Scientist: The target is a CYTH domain-containing protein from Candidatus Amesbacteria: MTEKEVSYKILRFDKLLSFLKDISRNVYKTNNITFQYFESDLVPHFYARLENIVDLDTKSEKKLLTFKYGFKTVGGVNIRKEKTTPISDPKFYIELFKFLGLKRKGSKHKLQYRFNIAKVDITVNKWKEMSPRIEVEANSVKNIKSFVNQIKDFVELENK

The starting design is a 64-residue minibinder: MRVMSRETFREFIDLIRAFLRQLEAAPRSSSSSKSSAERRLISRIRRFLSRLERLFRRIFDRER

How does it sit on the target?

Colleague: It has no reliably placed pose, so no contacts can be assigned to it. Every structure and binding effect here, however plausible, is computed rather than measured.

Scientist: Then what consequence does R44D, in the binder's second helix, have for binding?

Colleague: Predicted binding becomes weaker. The substitution reverses a charge, but neither version has a dependable pose to explain the loss.

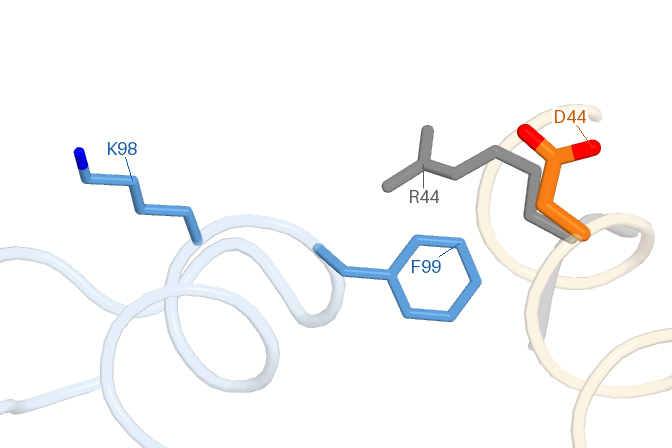
R44D near target Lys98 and Phe99, with the old side chain gray, the new one orange and target residues blue. Only one of the repeated predictions is pictured each time, with dashes for its possible hydrogen bonds; a bond that most other predictions lack is treated as absent in the text.

Scientist: Does I16V, in the first helix, impair binding?

Colleague: No, predicted binding is left intact. Valine is a smaller branched hydrophobe, and the pose stays uncertain.

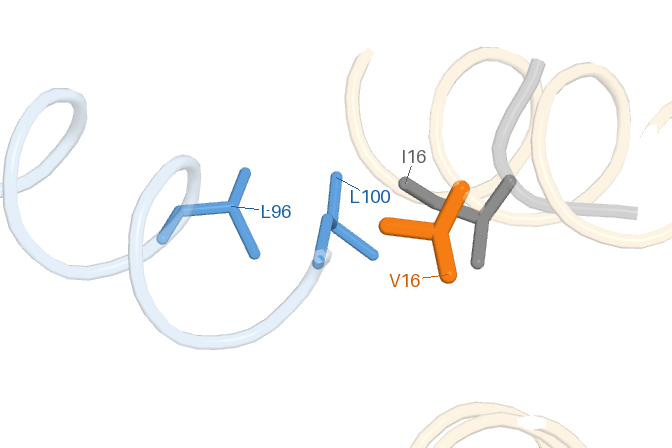
I16V near target Leu96 and Leu100.

Scientist: True or false: R44Q/F48M, both in the second helix, changes binding very little.

Colleague: False; modelled binding deteriorates. A positive charge and an aromatic ring go together, and without a settled pose neither can be singled out.

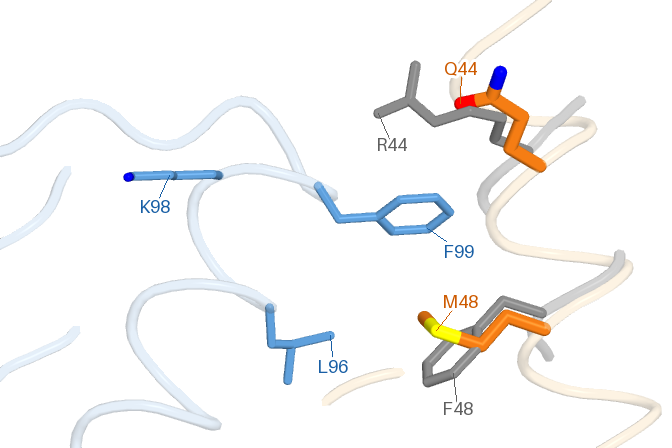
R44Q/F48M near target Leu96, Lys98 and Phe99.

Scientist: Is L15D, in the first helix, likely to make the binder stickier?

Colleague: No, it is predicted to be less sticky. The placement remains unclear, though aspartate is generally costly to bury and less suited to helices than leucine.

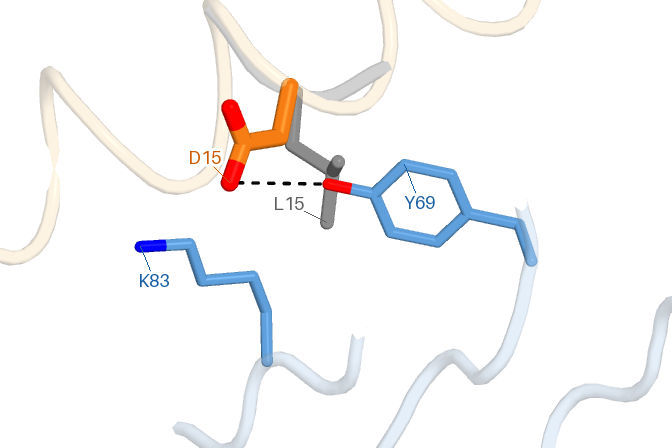
L15D near target Tyr69 and Lys83, with the old binder laid onto the new pose.

Scientist: Is E11Q/F48Q, with a substitution in each helix, an improvement?

Colleague: No, it's a predicted step backward, again without a trustworthy pose. Both candidates that replace Phe48 fare worse, which may implicate the ring, but neither isolates it.

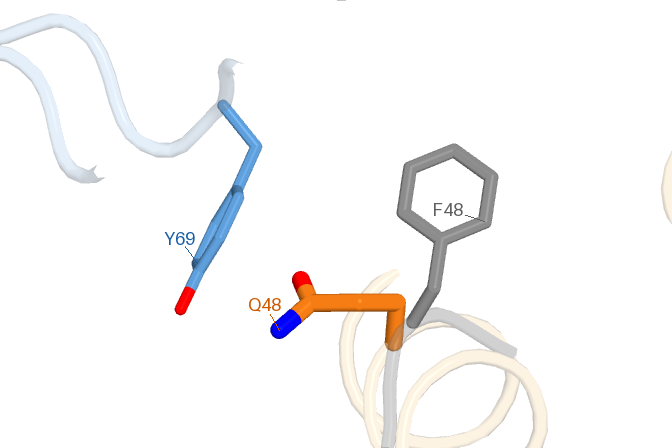
F48Q from E11Q/F48Q near target Tyr69, with the old binder laid onto the new pose.

Scientist: Does F19I/I45M, also spanning both helices, make it stickier?

Colleague: No, less sticky in the predictions. Both positions stay hydrophobic, so shape may matter, but there are no dependable contacts to say.

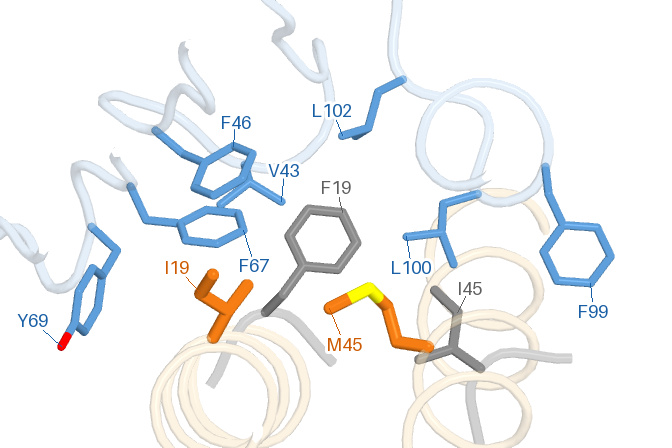
F19I/I45M near target Val43, Phe46, Phe67, Tyr69, Phe99, Leu100 and Leu102.

Scientist: What consequence does L23A, in the first helix, have?

Colleague: Essentially none for predicted binding. This candidate does find a pose, with Ala23 against target Leu42, but the starting design remains the parent sequence.

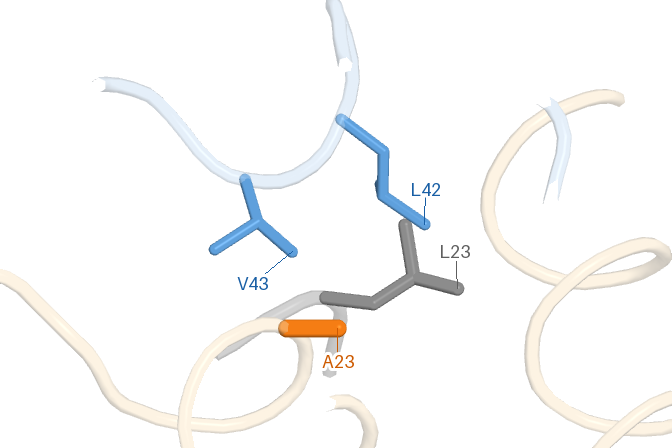
L23A near target Leu42 and Val43.

Scientist: Glu11, in the first helix, has no assignable partner in the parent sequence. Does E11N impair binding?

Colleague: No, it improves predicted binding, and this becomes the parent sequence. Asn11 rests against Thr85 on a target strand. A shorter, uncharged side chain may fit there more easily than glutamate.

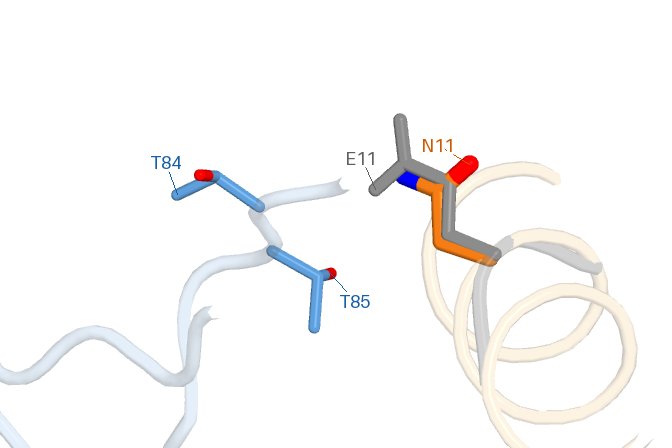
E11N near target Thr84 and Thr85, with the old binder laid onto the new pose.

Scientist: Ala37, in the second helix, makes no lasting target contact. True or false: A37R changes binding very little.

Colleague: True, as modelled, so it isn't kept. Arg37 finds no steady partner either, which probably explains it. Elsewhere, binder Phe19 loses touch with target Phe67.

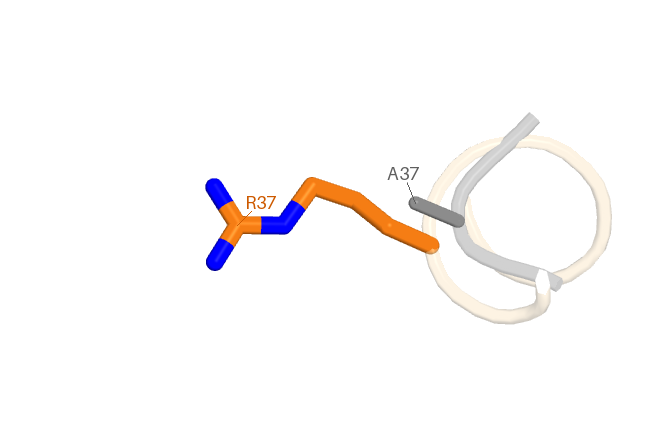
A37R, with no target residue close enough to be drawn.

Scientist: In the first helix, Phe12 lies against target Phe92, Tyr93 and Leu96, while Phe19 nestles among Ser40, Val43, Phe46, Phe67, Leu100 and Leu102. Is F12M/F19I likely to make the binder stickier?

Colleague: No, it is expected to be far less sticky, and the pose becomes uncertain. Broad rings probably cover these hydrophobic surfaces better, though the two losses can't be separated.

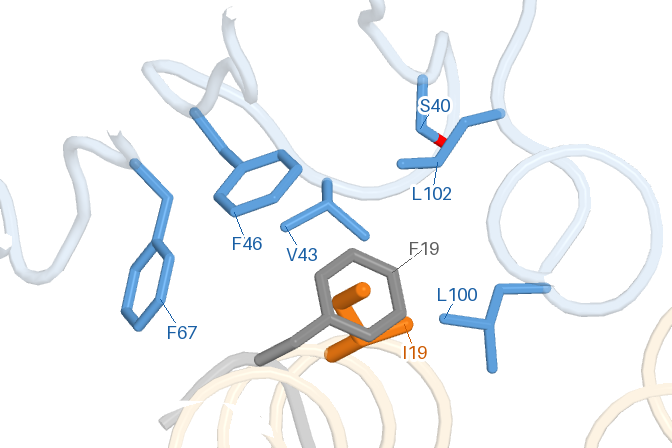
F19I from F12M/F19I near target Ser40, Val43, Phe46, Phe67, Leu100 and Leu102.

Scientist: Leu41, in the second helix, only grazes target Leu42, Phe99 and Leu100. Is L41V an improvement?

Colleague: No, it's a computed step backward, with no reliable pose left. Valine has less reach and favors helices less, and either could matter.

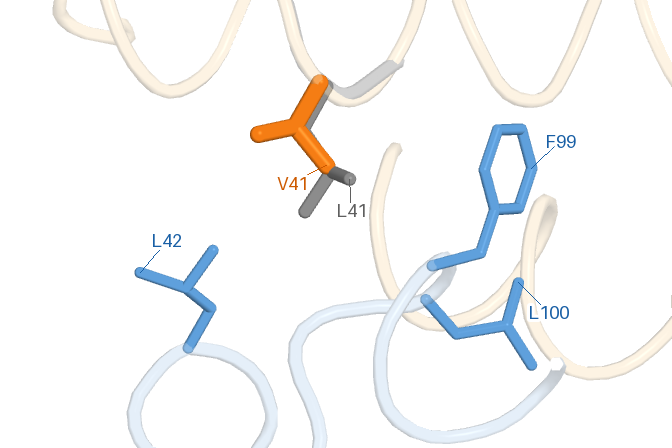
L41V near target Leu42, Phe99 and Leu100.

Scientist: Glu38, in the same helix, leans on Leu42 in a target loop. Does E38Q make the binder stickier?

Colleague: Yes, far stickier by prediction, giving a new parent sequence, E11N/E38Q. Gln38 still meets Leu42. Binder Ile16 gains contact with target Leu96, Ala18 with Lys83 and Lys34 with Leu42, while binder Asp14 leaves Lys83. Glutamine keeps glutamate's shape without the charge, which plausibly suits a hydrophobic partner next to the target's acidic Asp41.

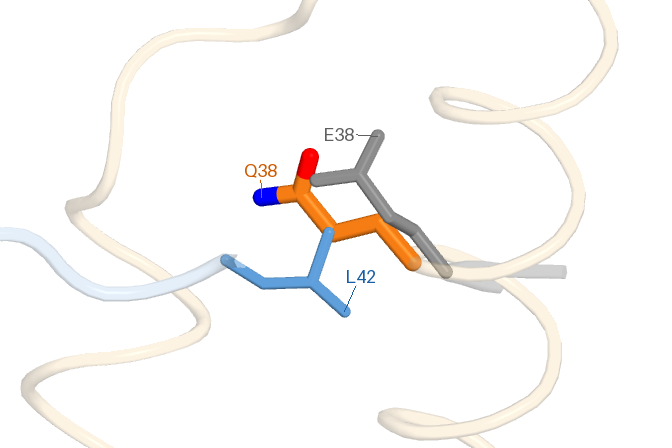
E38Q near target Leu42.

Scientist: Ala18, in the first helix, touches target Tyr69 and Lys83, and Ala37 still has no steady partner. What consequence does A18I/A37R have?

Colleague: Predicted binding becomes stronger, and both substitutions join the parent sequence. Ile18 keeps the same partners, perhaps filling the space better, and Arg37 forms a salt bridge with target Asp41. Binder Asn11 gains a hydrogen bond to Lys83, while Leu15 loses target Thr85 and Phe19 loses Phe67. A37R alone was neutral, but in an earlier parent sequence, so the credit stays unassigned.

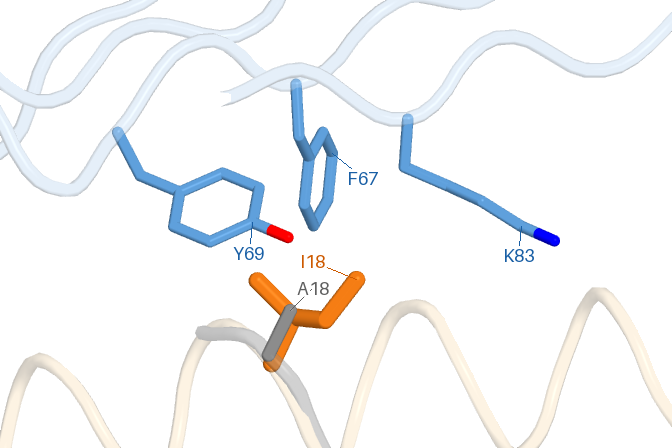
A18I from A18I/A37R near target Phe67, Tyr69 and Lys83.

Scientist: Ser29, in the loop between the helices, has no persistent target contact. Does S29A impair binding?

Colleague: No, modelled binding is left intact, and the parent sequence stands. Ala29 also stays clear of the target, so the hydroxyl seems dispensable.

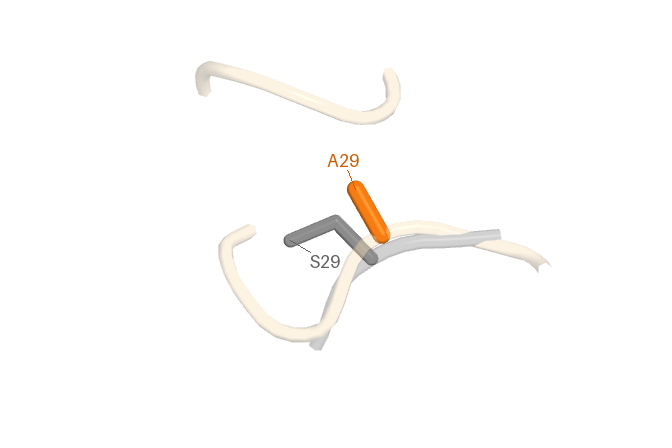
S29A, with no target residue close enough to be drawn.

Scientist: Ile18 sits against target Tyr69 and Lys83. True or false: I18W changes binding very little.

Colleague: False; predicted binding deteriorates sharply. Trp18 keeps Tyr69 but trades Lys83 for Phe46. Binder Ile16 picks up target Leu100 and Gln22 picks up Val43, yet Asn11 loses its hydrogen bonds to Lys83 and Thr85, and Leu15 loses Leu65. The bulky ring probably pushes the helix out of position.

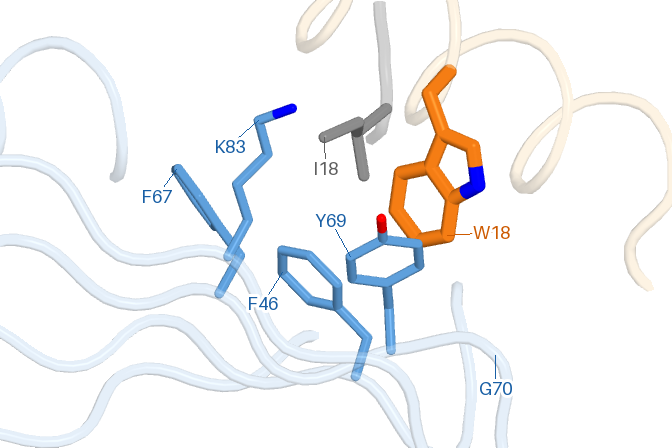
I18W near target Phe46, Phe67, Tyr69, Gly70 and Lys83.

Scientist: Glu7, early in the first helix, has no regular partner, while Phe12 covers target Phe92, Tyr93 and Leu96. Is E7A/F12L likely to make the binder stickier?

Colleague: No, predicted binding is about unchanged, so it isn't kept. Ala7 makes no steady contact, Leu12 retains only Phe92, and Asn11 loses its hydrogen bond to Lys83. Leucine seems adequate here, which hints that losing Phe19 hurt F12M/F19I.

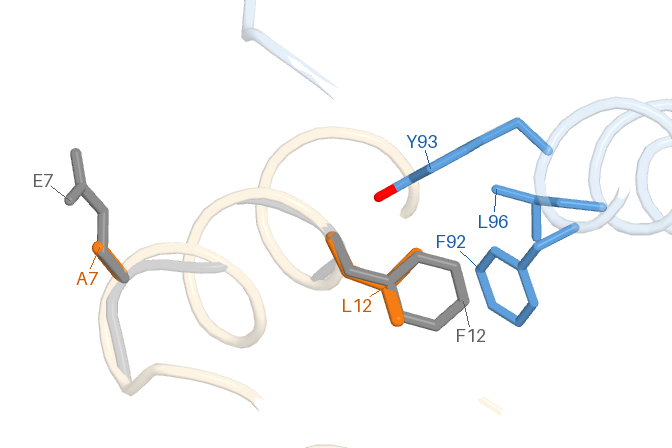
E7A/F12L near target Phe92, Tyr93 and Leu96.

Scientist: Which design is best overall?

Colleague: E11N/A18I/A37R/E38Q, with a confidently modelled interface and far better predicted binding than the start: MRVMSRETFRNFIDLIRIFLRQLEAAPRSSSSSKSSRQRRLISRIRRFLSRLERLFRRIFDRER

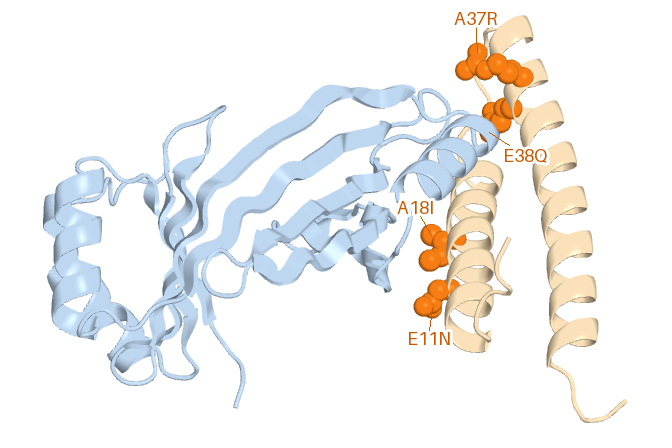
The whole final complex, with the target pale blue, the binder pale orange and side chains that differ from the start as orange spheres.

Scientist: What does this target want from a binder?

Colleague: The predictions favor a hydrophobic face with well-placed polar edges. On the binder's first helix, Phe19 fills the patch around target Val43, Phe46, Leu100 and Leu102, and Leu15 meets Leu65 and Phe67. Position 12 takes a sizable hydrophobe against target Phe92, and position 18 a moderate one against Tyr69 and Lys83. Neutral Asn11 hydrogen-bonds to target Lys83 and Thr85.

On the second helix, Leu41, Ile45 and Phe48 cover target Phe99 and Leu100, and Arg44 hydrogen-bonds to the Phe99 backbone. Neutral Gln38 suits target Leu42, while Lys34 bonds to the backbone of target Asp41 and Arg37 pairs with its charge.

The predictions disfavor glutamate at binder positions 11 and 38, aspartate at 15 and 44, tryptophan at 18 and valine at 41. They also suggest keeping Phe19 and Phe48, although those were only replaced alongside other substitutions.